The target is a spore coat protein U/FanG domain-containing protein from Sphingomonadaceae, possibly a single domain of it.

Target sequence: MRMLAAALIAATVIATPAYAGTATSTFKVQTNVVASCKLTPQDINLGSYDPTSEEALSGSGVVSVTCTKGTTPILSYNGANAEGQTQYMVGAATSSKLSYNLYSDSNYSTNLVGQNTTLQTSDGSTAQTMAVYAKVAGGQNVPADSYVDTVTVTATF

Starting binder, a 66-residue miniprotein: QELEVLAFVPEPDGATFLAYNADTDEYEYYFAPNGGQMEQIELPRRRRRRLMRIARRQQRRRQRQQ

Backbone model:
Amino acid sequence: MRMLAAALIAATVIATPAYAGTATSTFKVQTNVVASCKLTPQDINLGSYDPTSEEALSGSGVVSVTCTKGTTPILSYNGANAEGQTQYMVGAATSSKLSYNLYSDSNYSTNLVGQNTTLQTSDGSTAQTMAVYAKVAGGQNVPADSYVDTVTVTATF
Amino acid sequence: QELEVLAFVPEPDGATFLAYNADTDEYEYYFAPNGGQMEQIELPRRRRRRLMRIARRQQRRRQRQQ
């Protein structure tokens, strides 16, 4: 037999009535989660272009997209110096234009600008990563300069 | 995920990539279907070495430009 029986003598008032009432109430904790996407594009550094060569210069980069679960993003691309599907890099010193194109395929056949790219519905954690291909046609005799373009990628969801 | 493309090789229906993943601090290999999403793949040692050689050549060209 345990010595708790001696404690019950001192705490007989611990015996609460078997029919003691209990009152309960509730309150809500509420929030709203909105759809969101994070884009992580990579710069494409094509290296040196020989303006006297007929050889094209090409390169690739990626755009990674992570959205909230259940979101299906649509990507679109816009170059700051575009004329239709032709993009231009602009020389920092000369303001000369060097034309190029962006493609969704490694064979440079499907233009990326002016096209919507529908991704898969996000699982909320796995990035979806798309390749972007750039090609500068050969034989463009432009002044020596540092040529840059800015391409904006937009996710619509 | 932050991927830096280091090299790629065209394939009939896409391209094979070597990329640096800044989140994992690892070199990774991917296949990108034309117009499709990249998926991580495994490559034989010979193909891995080819992509690394291309990446080193491109790095040297970028350093001369900068």

The site spans target strands carrying Ser60, Val62, Thr129 and Tyr133, plus loops around Asn45 and Ser106. The binder meets it with strands, loops and the end of a helix. All structures and outcomes here are computed, not measured. Each variant is built on and compared with the parent, the best design so far.

## Positions 17, 32 and 62

Q: Do Phe17→Tyr, Ala32→Ser and Arg62→Gly sacrifice binding strength?

A: Yes, heavily, by prediction, and no reliable pose emerges. In the parent, Phe17 rests on target Ser60, Ala131 and Tyr133, Ala32 grazes the same patch, and Arg62 hydrogen-bonds to the backbone of target Asn45. Glycine removes that side chain and may weaken the helix, but the three effects cannot be separated.

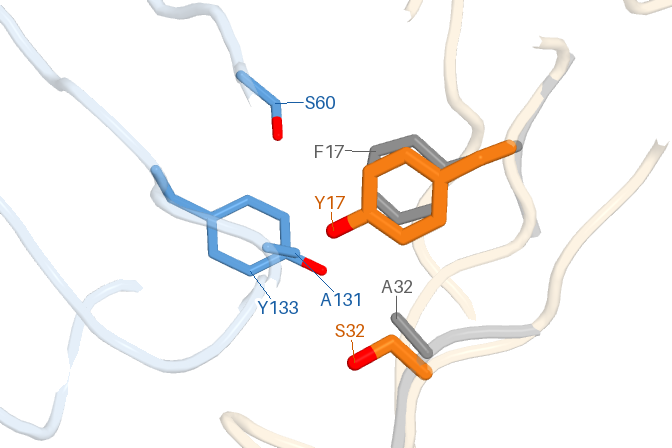
Phe17→Tyr and Ala32→Ser overlaid on the parent's pose near target Ser60, Ala131 and Tyr133, with old side chains gray, new ones orange and target residues blue. Dashes in these pictures mark polar contacts in a single prediction; a bond that most other predictions lack is treated as absent in the text.

## Positions 5, 14 and 36

Q: With Val5→Ile, Gly14→Val and Gly36→Arg, would the binder lose grip?

A: Yes, its predicted grip loosens greatly, leaving its placement uncertain. Val5 sits in the binder's first strand against target Gln42, Gly61 and Val62. Gly14's backbone bonds to target Ser106, while Gly36 skims target Thr129 and Met130. Both glycines lie in loops, which may need their flexibility.

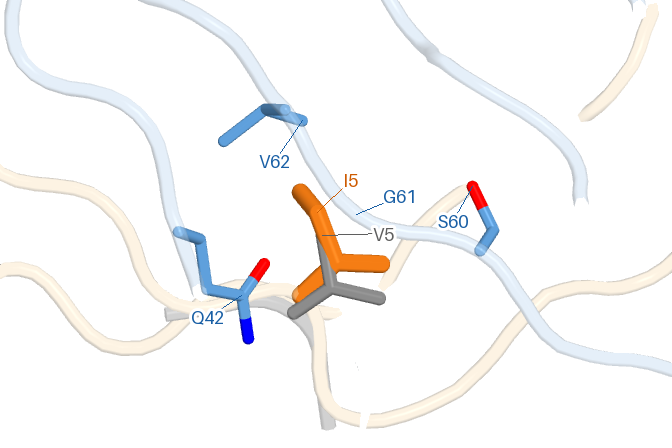
Val5→Ile overlaid on the parent's pose near target Gln42, Gly61 and Val62.

## Positions 2, 5 and 37

Q: Would Glu2→Tyr, Val5→Leu and Gln37→Ser make a stronger or weaker binder?

A: Much weaker, the model suggests, with no dependable pose. The parent's loop residues Glu2 and Gln37 lean on target Thr40 and Gln128, respectively. Serine might fall short of Gln128, and leucine lacks valine's strand-favoring branch near the backbone.

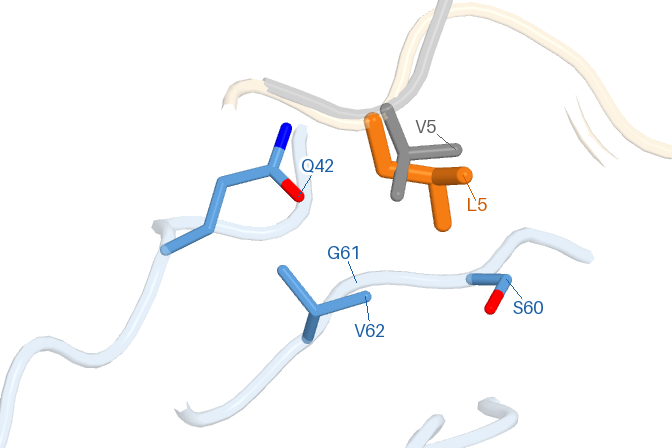
Val5→Leu overlaid on the parent's pose near target Gln42, Gly61 and Val62.

## Positions 5, 11 and 15

Q: Say we engineer in Val5→Ile, Glu11→Leu and Ala15→Phe. Gain, loss or no real change?

A: A large predicted loss, without a settled pose. Glu11 only brushes target Ser106, but Ala15, in the binder's second strand, sits against target Tyr133, where a ring may not fit. Isoleucine at position 5 again accompanies a decline, though never alone.

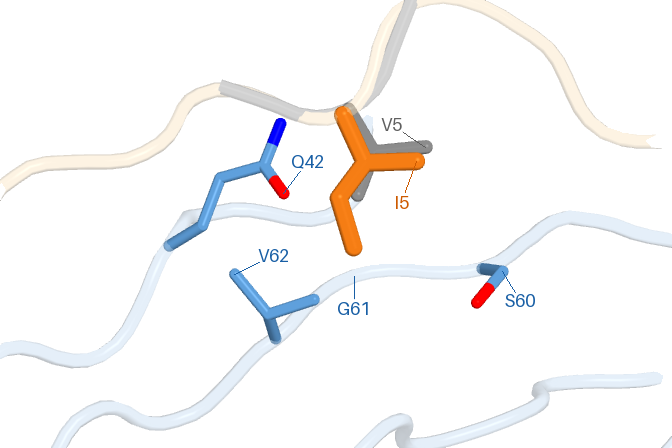
Val5→Ile overlaid on the parent's pose beside target Ser60, Gly61 and Val62.

## Positions 12, 17 and 32

Q: Do Pro12→His, Phe17→Tyr and Ala32→Met cost binding strength?

A: Yes, predicted strength falls steeply, and the complex is unresolved. Pro12 has only a glancing contact with target Asn107. The other two substitutions add bulk beside target Ala131 and Tyr133, possibly crowding the patch that Phe17 already covers.

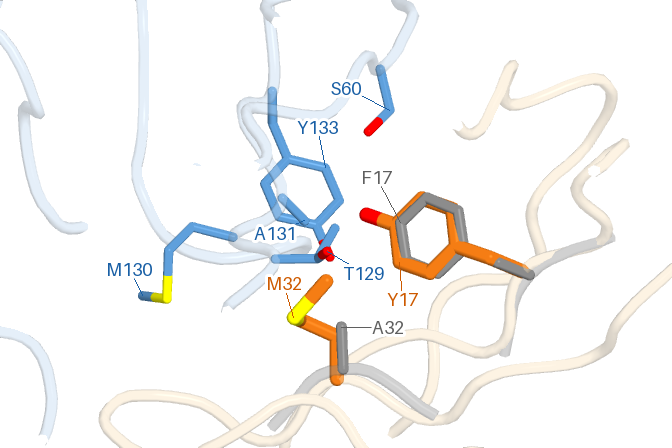
Phe17→Tyr and Ala32→Met overlaid on the parent's pose near target Ser60, Ala131 and Tyr133.

## Positions 3, 37 and 66

Q: Would Leu3→Asp, Gln37→Glu and Gln66→Arg loosen the binder's grip?

A: Yes, sharply, in the prediction, which finds no convincing pose. Leu3 lightly touches target Gln42, Val62 and Thr129, and Gln66 grazes target Asn45. Negative charges at positions 3 and 37 could be costly to shield from water against these uncharged target strands.

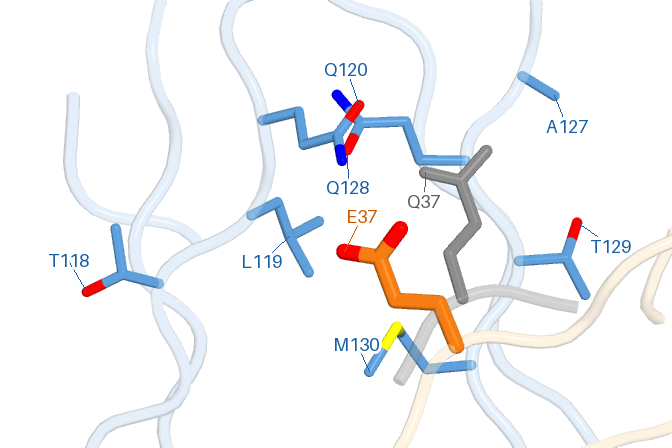
Gln37→Glu overlaid on the parent's pose near target Gln120, Gln128 and Met130.

## Position 5

Q: Would you call the Val5→His variant a stronger or weaker binder?

A: Weaker, as modelled, and its pose is uncertain. This lone substitution shows that position 5 matters. Valine fits against target Gly61 and Val62, and its backbone bonds to target Gln42. A larger, polar ring probably suits that close, mostly nonpolar contact less well.

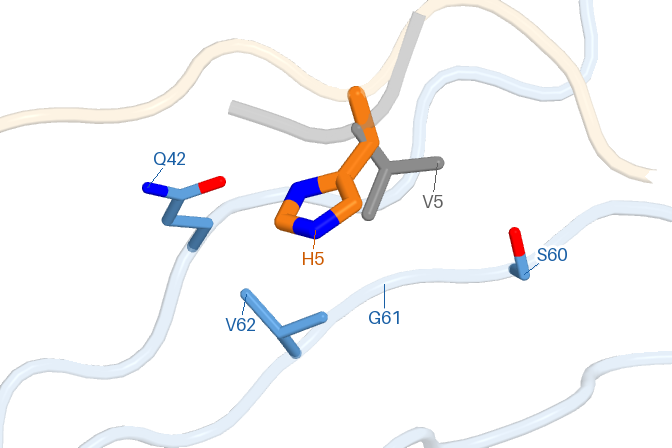
Val5→His near target Gln42, Ser60, Gly61 and Val62.

## Position 8

Q: Say we introduce Phe8→His. Does binding gain, lose or hold steady?

A: A predicted gain. Like phenylalanine, histidine lies against target Gly59, Ser60 and Tyr133 from the binder's first strand, but it adds hydrogen bonds to target Ser60 and Tyr108. Its ring nitrogens appear to suit this hydroxyl-rich spot. Elsewhere, the binder's Arg61 gains a backbone hydrogen bond to target Ser48, while Phe17 loses contact with target Ser60. This variant becomes the parent.

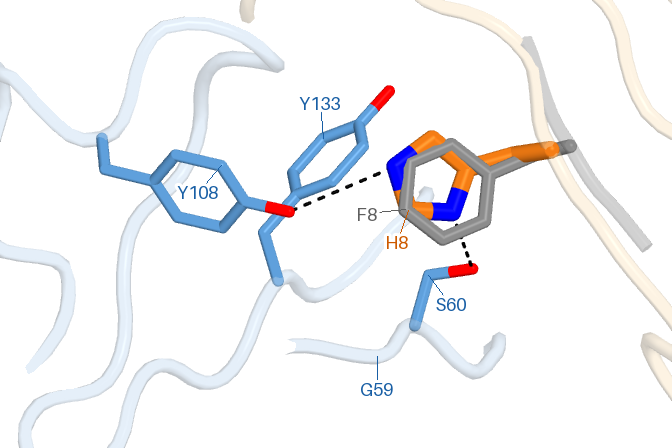
Phe8→His among target Gly59, Ser60, Tyr108 and Tyr133.

## Positions 2, 22 and 32

Q: Do Glu2→Arg, Ala22→Leu and Ala32→Ser sacrifice strength?

A: No, predicted strength improves. Arg2 lies against target Thr40, which Glu2 only grazes in this parent. Position 22 still makes no steady contact, and Ser32 stays marginal. The binder's Gln1 backbone bonds to target Ser64, Phe17 regains target Ser60 and Arg62 reaches target Gly47, though Val5 loses its bond to target Gln42. No single substitution can claim the gain, and all three carry forward.

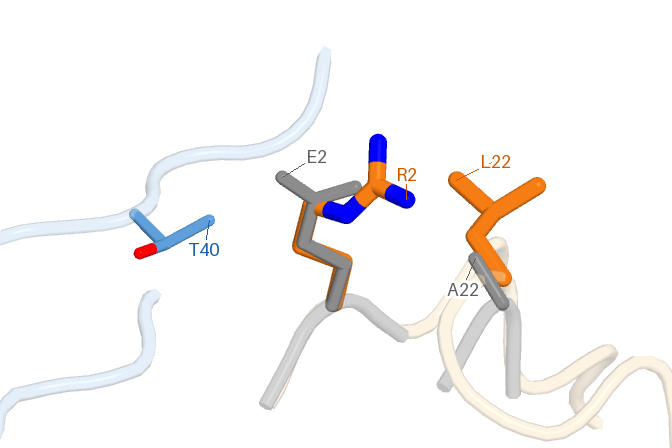
Glu2→Arg and Ala22→Leu, with target Thr40.

## Positions 3, 4 and 64

Q: If Leu3→Gln, Glu4→Leu and Arg64→Tyr were made, would the grip slip?

A: Yes, the computed grip is far looser, with no trustworthy pose. Leu3 makes only light contacts, Glu4 has no steady ones, and Arg64 skims target Ser48. Such sparse contacts do not explain the drop.

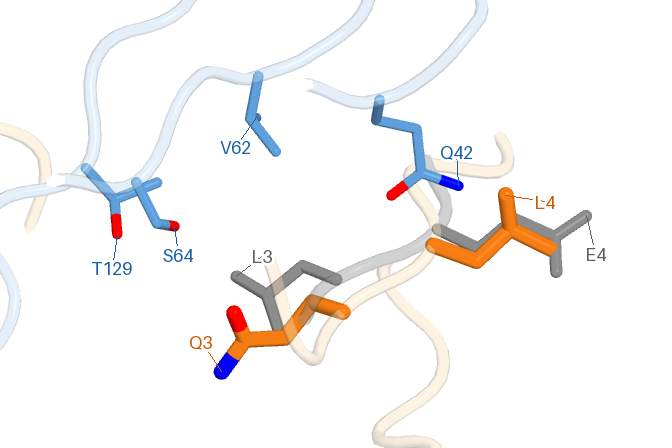
Leu3→Gln and Glu4→Leu overlaid on the parent's pose near target Gln42, Val62 and Thr129.

## Positions 5, 17 and 37

Q: Is a binder with Val5→Leu, Phe17→Tyr and Gln37→Ser stronger or weaker?

A: Far weaker by prediction, and not reliably placed. Together they alter Val5's contact with target Ser60 and Gly61, Phe17's with target Ala131 and Tyr133, and Gln37's with target Gln128. Each has appeared in an earlier poor variant, but none is tested alone.

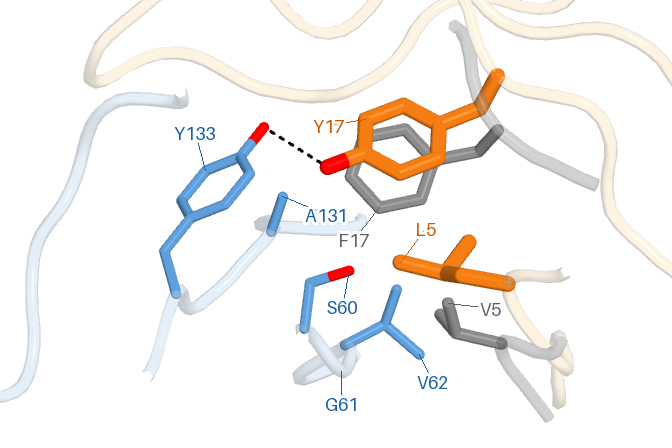
Val5→Leu and Phe17→Tyr near target Ser60, Gly61, Ala131 and Tyr133.

## Positions 11 and 14

Q: Say we build in Glu11→Arg and Gly14→Gln. Gain, loss or neither?

A: A large computed loss. Yet Gln14 keeps glycine's backbone bond to target Ser106, and Arg11 replaces a faint contact with backbone bonds to target Ser106 and Asn107. The binder's Leu3, Pro10 and Pro12 also gain contacts. These changes do not account for the result, though losing glycine might strain the loop.

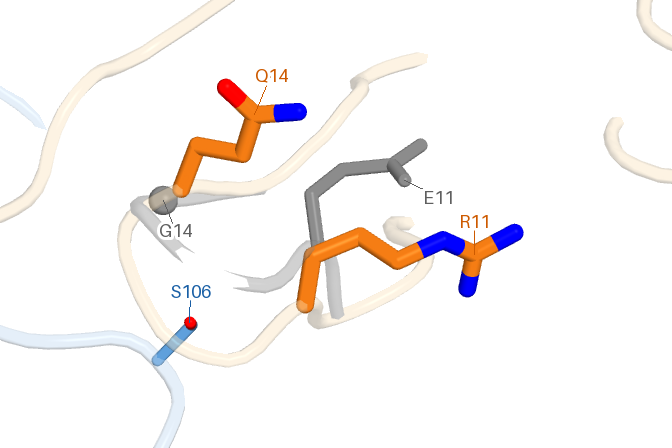
Glu11→Arg and Gly14→Gln beside target Ser106.

## Positions 3, 34 and 38

Q: Do Leu3→Asn, Asn34→Arg and Met38→Phe give up binding strength?

A: Yes, a great deal in the model, and the pose becomes doubtful. Asn34 rests on target Asp105 and bonds to the target's Ser106 backbone. Met38 lies on target Val62 and pairs backbones with target Thr129. Bulkier replacements could disturb both loop contacts, while Asn3 puts a polar group near target Val62.

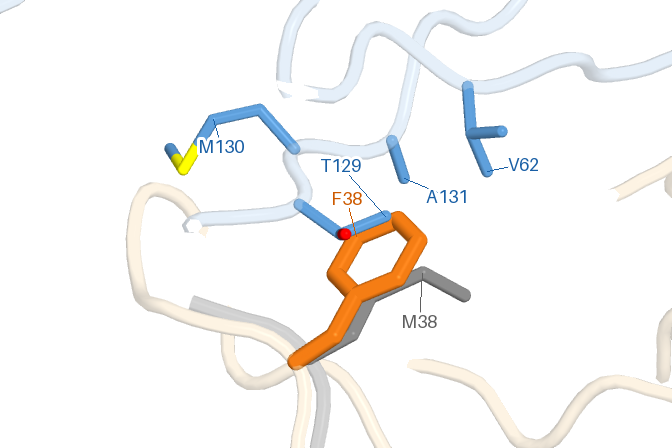
Met38→Phe overlaid on the parent's pose near target Val62, Thr129 and Ala131.

## Positions 3 and 62

Q: Would the variant with Leu3→Tyr and Arg62→Ala lose grip?

A: Yes, its expected grip weakens greatly, with no clear pose. Alanine cannot reproduce Arg62's side-chain bond to target Asn45 and is unlikely to reach target Gly47. Tyrosine may also fit poorly where Leu3 skirts target Val62 and Thr129.

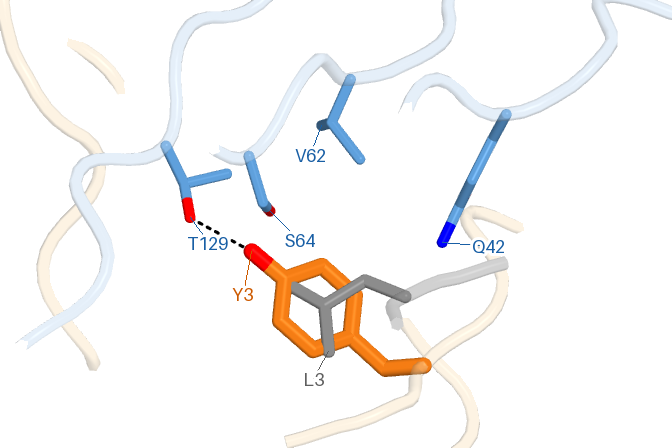
Leu3→Tyr near target Gln42, Val62, Ser64 and Thr129.

## Positions 35, 37 and 62

Q: Would Gly35→Ser, Gln37→Tyr and Arg62→Gln yield a stronger or weaker binder?

A: Much weaker, by prediction. Ser35 turns a slight contact with target Ser104 into hydrogen bonds. Tyr37 extends beyond target Gln128 to Leu119, Gln120 and Met130, bonding to Gln120 and Gln128. Gln62 keeps the bond to target Asn45 but loses the packing there and on Gly47, and the binder's Arg61 also leaves target Gly47. The helix's losses may outweigh the loop's gains.

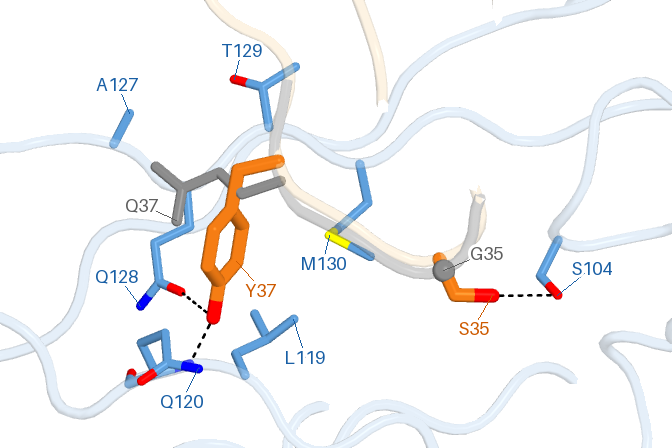
Gln37→Tyr and Gly35→Ser near target Ser104, Gln120, Gln128 and Met130.

## Positions 4 and 37

Q: Say we engineer in Glu4→Gln and Gln37→Pro. Gain, loss or no real change?

A: A modelled gain. Position 4 has no steady contact before or after. Pro37 keeps glutamine's contact with target Gln128 and adds target Met130, while neighboring Met38 gains target Ala131. Proline may hold this loop in a favorable shape, although removing Glu4's charge could also contribute. Both substitutions are kept.

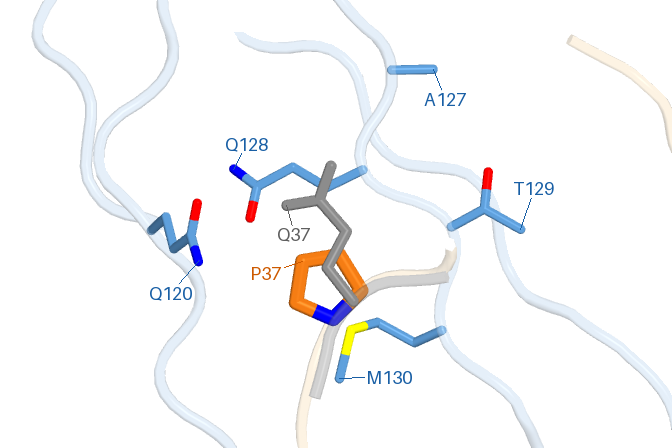
Gln37→Pro near target Gln128, Thr129 and Met130.

## What the target wants

The best design combines Glu2→Arg, Glu4→Gln, Phe8→His, Ala22→Leu, Ala32→Ser and Gln37→Pro. It is predicted to bind far better than the starting binder, with a confidently modelled interface.

Final sequence: QRLQVLAHVPEPDGATFLAYNLDTDEYEYYFSPNGGPMEQIELPRRRRRRLMRIARRQQRRRQRQQ

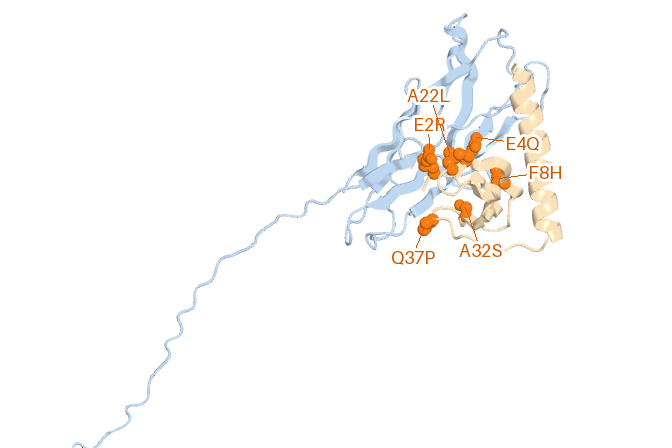
The final complex, with the target pale blue, the binder pale orange and side chains that differ from the start as orange spheres.

The predictions favor a compact valine at binder position 5, against target Gly61 and Val62, and a hydrogen-bonding histidine at 8, beside target Ser60 and Tyr108. Only these positions are tested singly, so the remaining advice is more tentative.

Small Ala15 and aromatic Phe17 cover target Tyr133, while Gly14 and Asn34 bond to target Ser106. Rigid Pro37 and flexible, nonpolar Met38 lie along target Gln128 to Ala131. Long side chains at Arg61, Arg62 and Gln65 meet the target loop from Asn45 to Ser48, and Arg2 reaches target Thr40.

The predictions discourage enlarging Val5, shortening Arg62, putting tyrosine at 17, and replacing Leu3 or the loop glycines. Extra contacts alone do not ensure better predicted binding.